# Side-chain replacements in a minibinder against CheW

The target was the chemotaxis protein CheW from Planctomycetia.

Target sequence: MTSNNSTAVIDETQTTQYVTFYVGKLLIGLPIDQVQEINRHFDVTQVPHADASIRGVINLRGEVVSVLDLPKILGFGPAEVTRTSRNVIIHHLGERIGLIVDDIADILPIPKNEIRIAPANVKGVEGRFFRGVYTTNTQIAVILDVSETLATDSNASQT

Starting binder sequence: QSSFARFLERNRKRLAALVEEFLNKGSISLSAFFDDDDDDDDEYWFYLLQFLKAFFRYLRELQ

In silico complex, binder last:
């Protein structure tokens, strides 16, 4: 109680490193600890009856990984794979998921207390896809809500 | 010995520059690792992310 930890213990001032990437002109971030790897593995196997948001699955060193079409989910249309495109492999709720993105950007340190509530719309994308927003002097970075990107059409009628 | 140790040794100067960039600017430009030559993309991202995670964990423990 009388230690010098009273301000340093509060995690809200902690800075977390975010891997950031582009989908269209939208800069998106995820905590670096959530990102397992970044690769160029786009040769997916189609999954019958899969949600439209799922591009397919890949075999990543013996493990089956679902790959989301993030540009399609966010309303930019199906991912157009180019030489700057990447597959960002994350872990989410014990599962590994690939996210197709248009380009990798920077590692950004983001203080937890500087993440604001996302507006209803960011650069033409519905704010429900973001857990928050961080504004720098030069750009706006949105924090992706992976659970919202995974929401299926079968659950759409409940909201 | 290990593939990660070999990665560290082969990329020592580039990794040191990355750390210096972070200490000076507070951020890291990952795109700087992608020149016109893309043969650096093998398992490079996997080991680079392992290095960065270890580095940032070390920094958090110093605070």
């Amino acid at each position: 109680m009388t230690s010098n930890n009273s301000t340093a213990v509060i995690d809200e001032t902690q800075t977390t490193q975010y891997v950031t990437f582009y989908v269209g002109k939208l800069l998106i971030g995820l905590p670096i600890d959530q990102v397992q790897e970044i690769n160029r593995h786009f040769d997916v196997t189609q999954v019958p009856h899969a949600d439209a948001s799922i591009r397919g699955v890949i075999n990543l060193r013996g493990e089956v990984v679902s790959v989301l079409d993030l540009p399609k989910i966010l309303g930019f249309g199906p991912a157009e794979v180019t030489r700057t495109s990447r597959n960002v492999i994350i872990h989410h709720l014990g599962e590994r998921i690939g996210l197709i993105v248009d380009d990798i950007a920077d590692i950004l340190p983001i203080p937890k207390n500087e993440i604001r509530i996302a507006p209803a719309n960011v650069k033409g994308v519905e704010g429900r896809f973001f857990r928050g927003v961080y504004t720098t002097n030069t750009q706006i970075a949105v924090i992706l809500d992976v659970s919202e990107t995974l929401a299926t059409d079968s659950n759409a009628s409940q909201t | 010995q290990s593939s990660f140790a070999r990665f560290l040794e082969r990329n020592r100067k580039r990794l040191a520059a990355l750390v210096e960039e972070f200490l000076n600017k507070g951020s890291i430009s990952l795109s700087a690792f992608f020149d016109d030559d893309d043969d650096d993309d093998d398992e490079y991202w996997f080991y680079l992310l392992q290095f960065l995670k270890a580095f940032f964990r070390y920094l958090r423990e110093l605070q």

All structures and binding effects described here were computational predictions, not experimental measurements.

## Ile28Met, Phe34Val and Lys53Glu

Replacing three binder residues, Ile28Met, Phe34Val and Lys53Glu, had a negative predicted effect, and the starting sequence remained the parent. Its Ile28 had packed and paired backbones with target Ile107, while Lys53 lay against target Ile32 and hydrogen-bonded to the target's Val35 backbone. The variant could not be placed reliably, so its contacts were unknown.

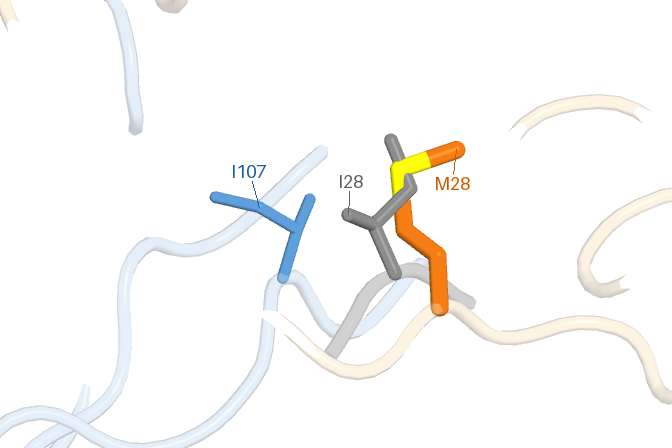
Ile28Met beside target Ile107, with the old side chain gray, the new one orange and target residues blue. In every panel, a dashed line is a polar contact in that particular model; the text follows the consensus of the predictions, so the two can differ.

## Asp41His, Trp45Tyr and Phe56Leu

Asp41His, Trp45Tyr and Phe56Leu were together expected to hurt. On the binder's third helix, Trp45 had covered target Ile38 and Ile104, and Phe56 had covered target Gln17, Ile32 and Ile107. Smaller side chains may have buried less of this surface, although no dependable pose emerged.

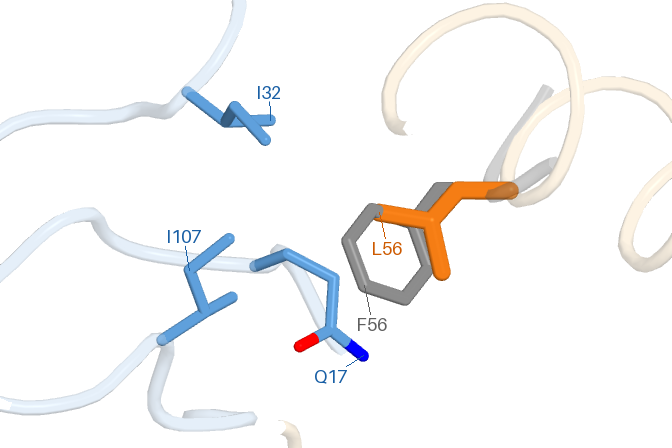
Phe56Leu with target Gln17, Ile32 and Ile107.

## Leu30Trp, Phe46Trp and Phe56Asn

The variant with Leu30Trp, Phe46Trp and Phe56Asn was inferior by the score, its placement uncertain. Leu30, in the binder's second helix, had rested on target Ile104 and Ile107. Tryptophan may have crowded that site, while asparagine offered a polar amide where Phe56 had met largely nonpolar partners.

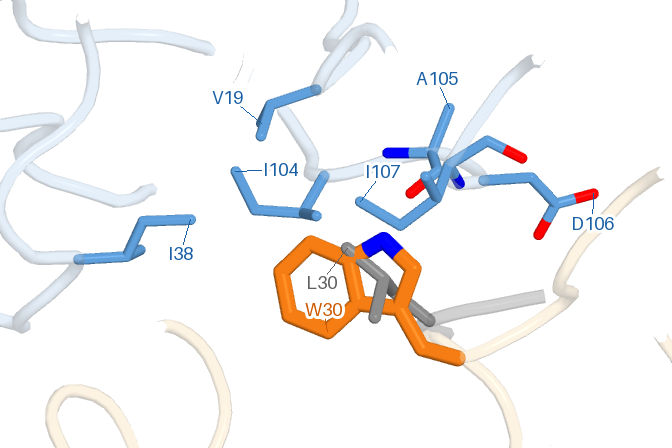
Leu30Trp with target residues including Ile104 and Ile107.

## Asp41Asn and Phe56Val

With Asp41Asn and Phe56Val, the modelled interface deteriorated and its geometry became uncertain. Binder loop residue Asp41 had made no lasting contact, so suspicion fell on valine, which is hydrophobic but lacks phenylalanine's reach.

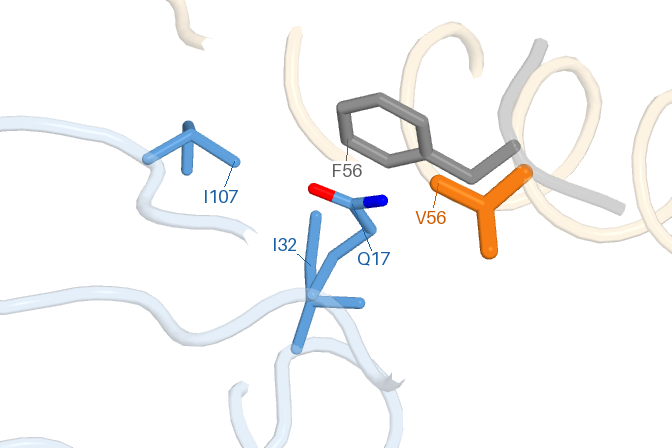
Phe56Val with target Gln17, Ile32 and Ile107.

## Leu30Phe, Phe34Tyr and Phe56Tyr

The predicted effect of Leu30Phe, Phe34Tyr and Phe56Tyr was strongly negative. A ring at binder position 30, or a hydroxyl at 56, may have fitted poorly against the target's isoleucines. Without a trustworthy pose, these possibilities could not be separated.

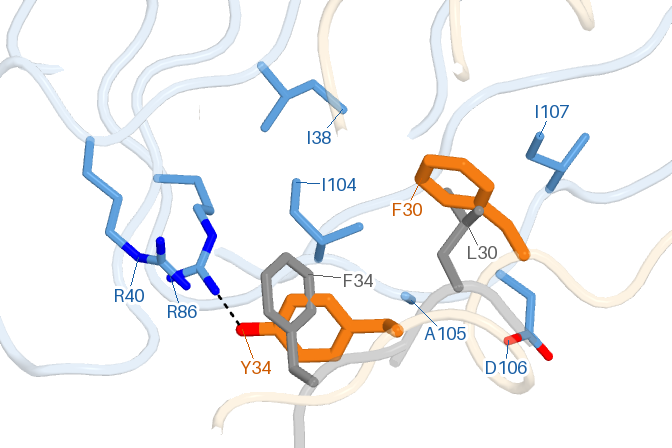
Leu30Phe and Phe34Tyr with target residues including Arg40, Arg86, Ile104 and Ile107.

## Leu52Ser, Lys53Glu and Phe56Met

Leu52Ser, Lys53Glu and Phe56Met were expected to hurt considerably, and the binder's position was unresolved. All three original residues had faced target Ile32, Leu52 only marginally. Glutamate, moreover, cannot donate lysine's hydrogen bond to a backbone carbonyl.

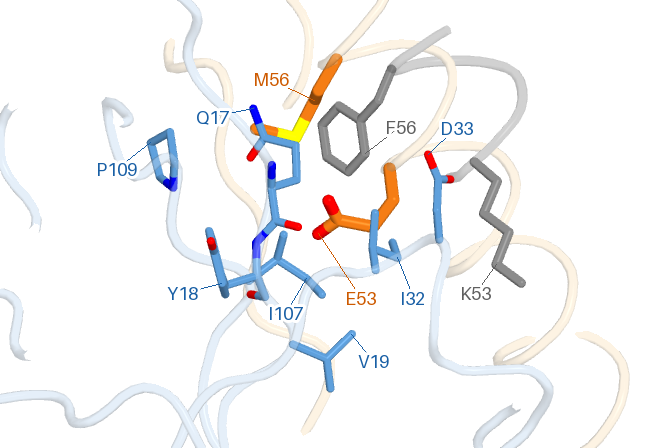
Lys53Glu and Phe56Met, laid onto the parent's pose, near target Gln17, Ile32, Asp33 and Ile107.

## Ser29Arg, Lys53Met and Phe56Thr

Combining Ser29Arg, Lys53Met and Phe56Thr gave a variant far inferior by the score, with no credible docking. Binder Ser29 had only grazed target Asp106. Methionine kept a long nonpolar chain but lacked lysine's amino group, and threonine gave up the neighbouring ring.

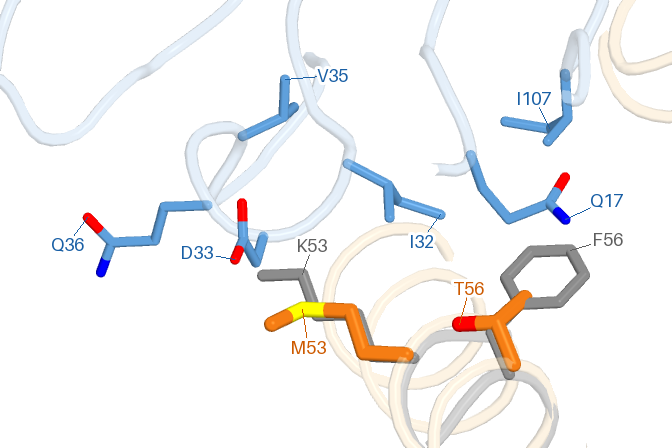
Lys53Met and Phe56Thr near target Gln17, Ile32, Val35 and Ile107.

## Gly26Leu and Gln63Glu

After Gly26Leu and Gln63Glu, the modelled interface deteriorated sharply, leaving no reliable pose. Binder Gly26 had merely brushed target Pro109, and the terminal Gln63 had no steady partner. Contacts did not explain the result, though the loop may have needed glycine's backbone freedom.

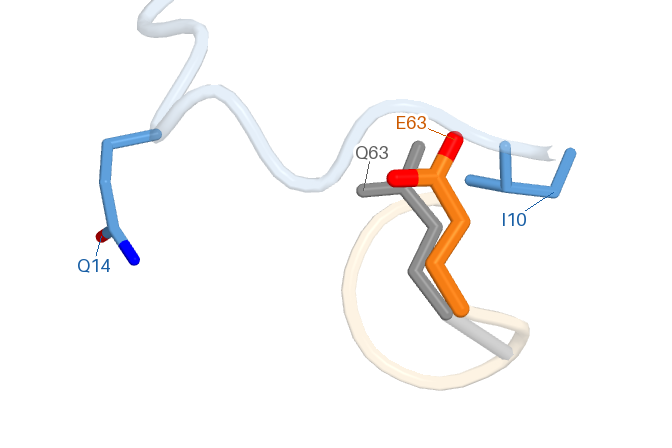
Gln63Glu with target Ile10 and Gln14.

## Leu30Trp and Lys53His

Leu30Trp with Lys53His had a negative predicted effect and an indeterminate pose. Tryptophan again added bulk where leucine had fitted, and histidine may have been too short to reach the target's Val35 backbone.

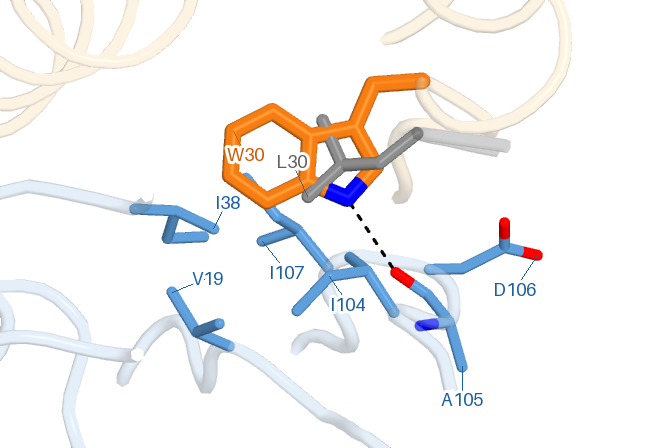
Leu30Trp near target Ile38, Ile104 and Ile107.

## Leu30Ala, Phe34Gln and Leu49His

Leu30Ala, Phe34Gln and Leu49His were expected to hurt substantially. Binder Leu49 had packed against target Ile32, Glu37 and Ile38. Making it polar while shortening Leu30 plausibly weakened two hydrophobic anchors, but the variant's placement was too doubtful to tell.

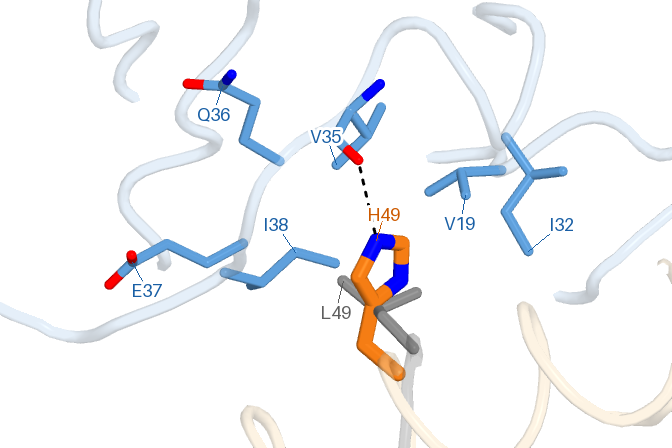
Leu49His with target residues including Ile32, Glu37 and Ile38.

## Phe46Leu and Leu49Phe

With Phe46Leu and Leu49Phe, the modelled interface improved, and this variant became the parent sequence. Binder Phe49 retained target Ile32 and Ile38 and reached target Val19, Val35 and Gln36, suggesting that the ring filled a hollow leucine had only partly occupied. Binder Leu46 added target Gln36 to the existing Glu37 contact, while binder Ile28 stopped packing on target Ile107.

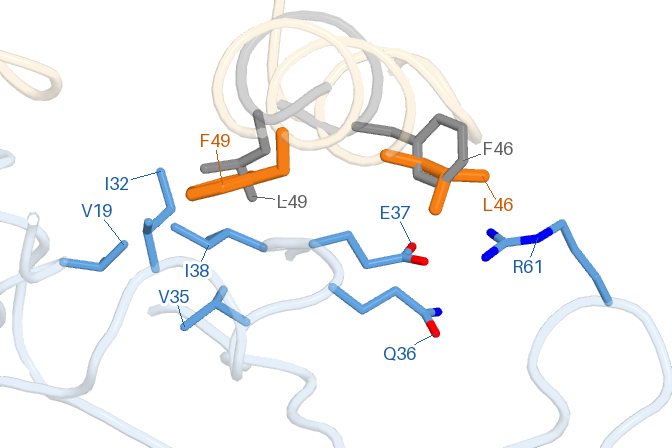
Leu49Phe and Phe46Leu with target Val19, Ile32, Val35, Gln36, Glu37, Ile38 and Arg61.

## Ala17Lys, Phe22Tyr and Leu46Phe

Ala17Lys, Phe22Tyr and Leu46Phe were expected to help, and all were carried forward. In the binder's first helix, Tyr22 gained a hydrogen bond to target Gln17 and packing on target Pro109, while Lys17 made no steady contact. The restored Phe46 kept leucine's partners, so the preceding gain had probably owed more to Phe49. Binder Arg60 also formed a salt bridge with target Asp33.

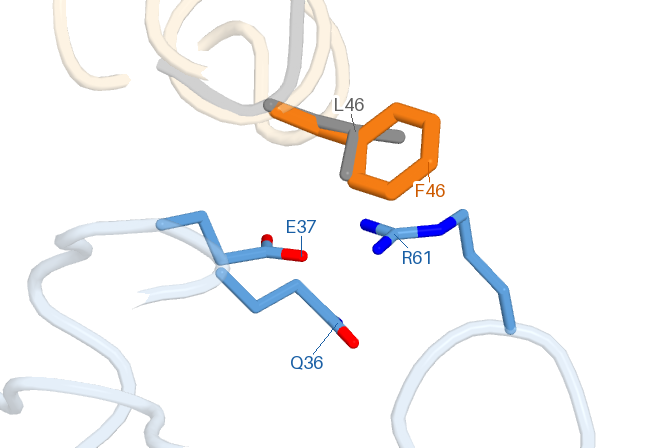
Leu46Phe with target Gln36, Glu37 and Arg61.

## Phe46Tyr and Phe56Ile

The pair Phe46Tyr and Phe56Ile was inferior by the score and was not retained. Binder Tyr46 kept target Glu37 but lost Gln36. Binder Ile56 touched only target Gln17, abandoning Ile32 and Ile107, and this lost hydrophobic packing seemed the likelier cause.

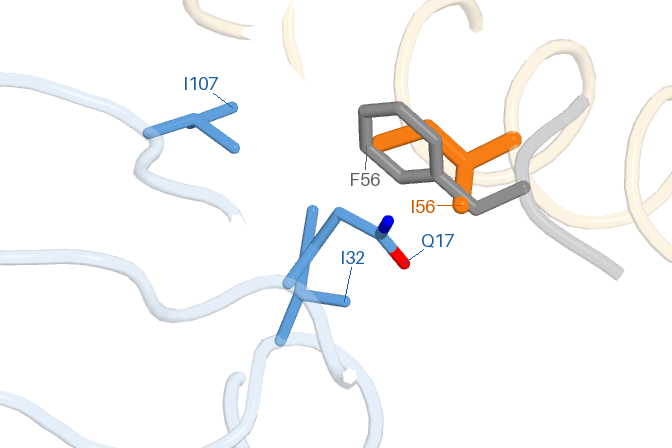
Phe56Ile with target Gln17, Ile32 and Ile107.

## Ser27Asp and Glu43Val

For Ser27Asp and Glu43Val, both in binder loops, the predicted effect was strongly negative. Ser27 had skimmed the target's Ile107 to Pro109 stretch, whereas aspartate placed a negative charge near target Asp106, suggesting repulsion. Val43, like the glutamate before it, scarcely reached target Arg61.

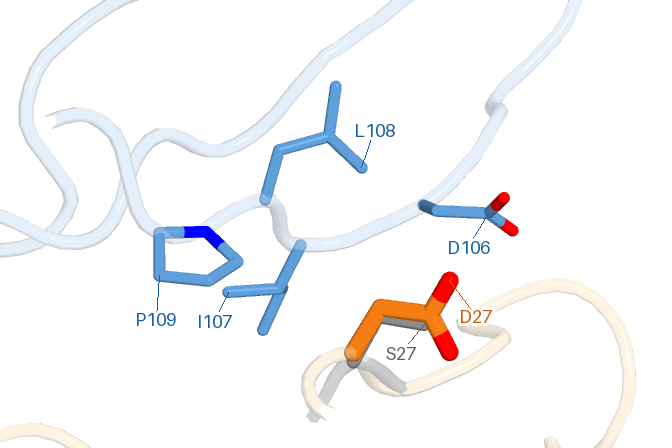
Ser27Asp with target Asp106, Ile107, Leu108 and Pro109.

## Asp39Leu and Lys53Glu

Asp39Leu and Lys53Glu made the modelled interface deteriorate markedly. Binder Leu39 lost the salt bridge to target Arg40, although binder Asp40 took it over. Glu53 surrendered both the packing on target Ile32 and the hydrogen bond to the target's Val35 backbone, and only grazed target Asp33, a like charge. Binder Leu30 also lost its backbone pairing with target Ala105.

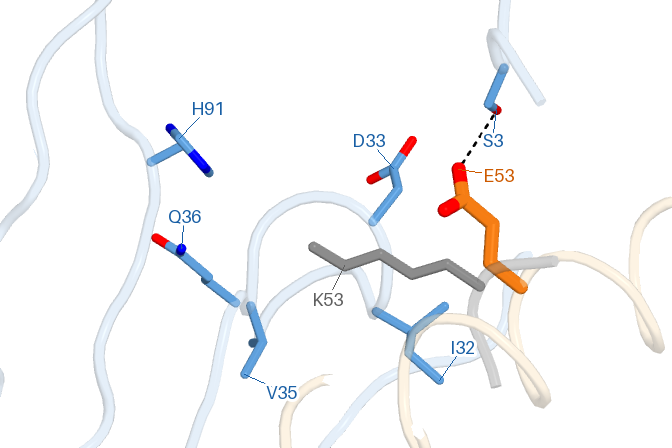
Lys53Glu near target Ile32, Asp33, Val35 and Gln36.

## Phe34Met and Trp45Asp

The variant carrying Phe34Met and Trp45Asp was superior by the score and became the parent. Binder Phe34 had lain against target Arg40, Arg86 and Ile104; the flexible Met34 packed on target Ile38 and Ile104, with its backbone hydrogen-bonded to both arginines. Binder Asp45 gave up tryptophan's contact with Ile38 and formed salt bridges with those same arginines.

The replacements appeared complementary, with methionine covering the nonpolar patch and aspartate answering the positive charge. Binder Tyr22 lost its recently gained hydrogen bond and proline contact.

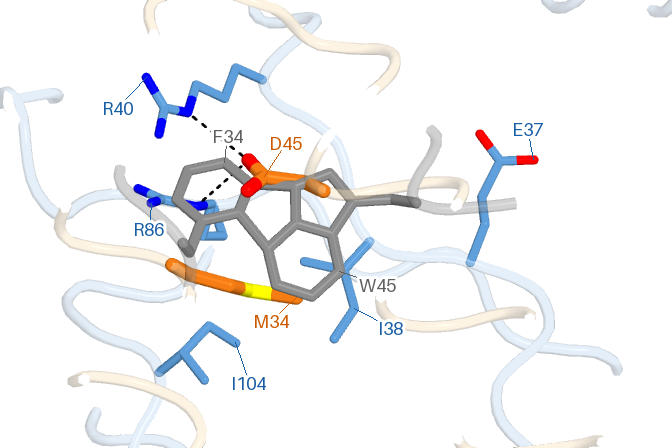
Phe34Met and Trp45Asp with target Glu37, Ile38, Arg40, Arg86 and Ile104.

## Leu30Arg, Phe46Met and Leu52Phe

Leu30Arg, Phe46Met and Leu52Phe were expected to hurt greatly. Binder Arg30 gained a salt bridge to target Asp103, but approached the like-charged target Arg86 and lost packing on target Ile107 and backbone pairing with target Ala105. Binder Met46 left target Glu37, and Phe52 left target Ile107. The new ion pair apparently could not repay these losses.

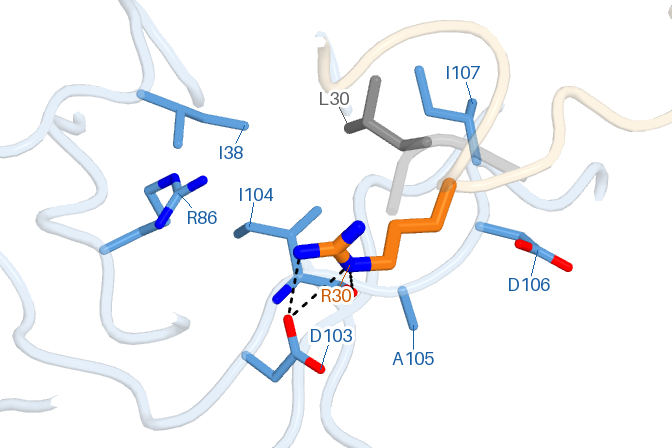
Leu30Arg near target Arg86, Asp103, Ile104, Ala105 and Ile107.

## Asp35Asn, Phe46Tyr and Leu52Ile

Asp35Asn, Phe46Tyr and Leu52Ile had a positive predicted effect and were adopted. Binder Asp35 had hardly touched the target, whereas Asn35 hydrogen-bonded to target Arg86 and Asp103; an amide both accepts and donates, which suits such a mixed pair. Binder Tyr46 added target Arg61 to its Glu37 contact, and Ile52 preserved packing on target Ile107. Tyrosine's acceptance here strengthened the suspicion that Phe56Ile had caused the earlier setback.

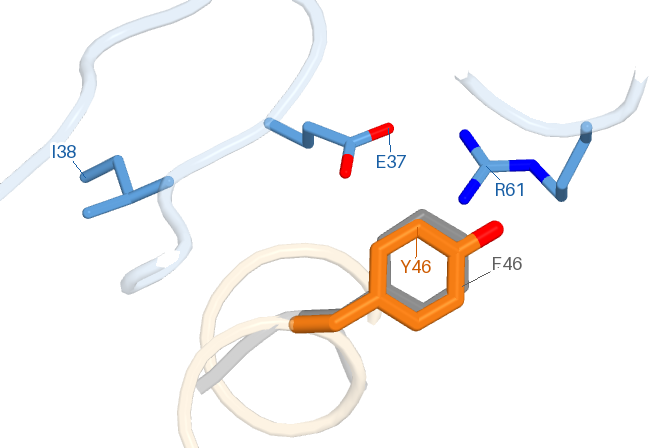
Phe46Tyr with target Glu37, Ile38 and Arg61.

## Glu9Val, Asn11His and Ala32Lys

With Glu9Val, Asn11His and Ala32Lys, the predicted effect was essentially neutral, and the parent was kept. None of these binder positions contacted the target steadily before or after. A new backbone hydrogen bond between binder Tyr46 and target Ile38 brought no evident benefit.

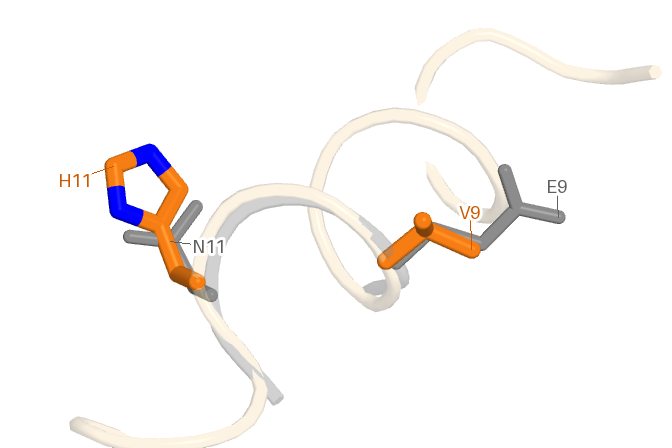
Glu9Val and Asn11His, with no target residue close enough to be drawn.

## The final sequence and the target's preferences

The best design carried Ala17Lys, Phe22Tyr, Phe34Met, Asp35Asn, Trp45Asp, Phe46Tyr, Leu49Phe and Leu52Ile. It was far superior to the start by the score, and its interface was predicted with confidence.

Final binder sequence: QSSFARFLERNRKRLAKLVEEYLNKGSISLSAFMNDDDDDDDEYDYYLFQFIKAFFRYLRELQ

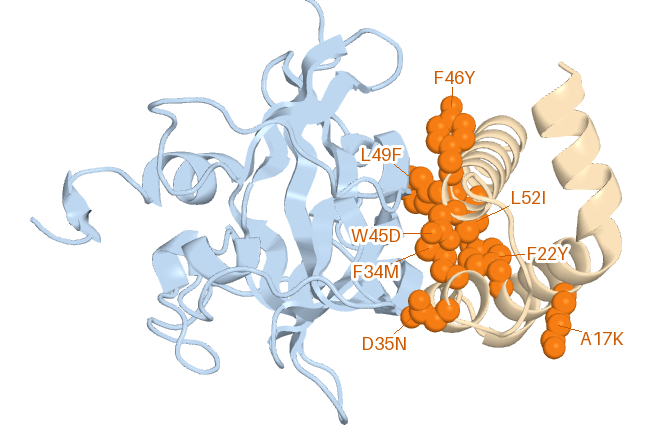
The final complex, with the target pale blue, the binder pale orange and side chains differing from the start as orange spheres.

Because replacements always came in groups, preferences at single positions remained inferences. The predictions favored a well-fitted hydrophobic centre: binder Phe49 across target Val19, Ile32, Val35 and Ile38, and binder Phe56 against target Ile32 and Ile107. Binder Leu30, Met34 and Ile52 supplied aliphatic cover for target Ile38, Ile104 and Ile107, while the backbones of binder residues 28, 30 and 31 paired with the target strand at Ala105 and Ile107.

Around this centre, the predictions favored matched polar groups: binder Asp45 for target Arg40 and Arg86, Asn35 for target Arg86 and Asp103, and Arg60 for target Asp33. Binder Lys53 served as a long donor to the target's Val35 and Gln36 backbone, and Tyr46 as a ring against target Glu37 and Arg61.

Every variant replacing binder Leu30, Lys53 or Phe56 was predicted to be inferior. The predictions therefore favored keeping all three, and avoiding negative charge near target Asp33 or Asp106 and positive charge near target Arg86.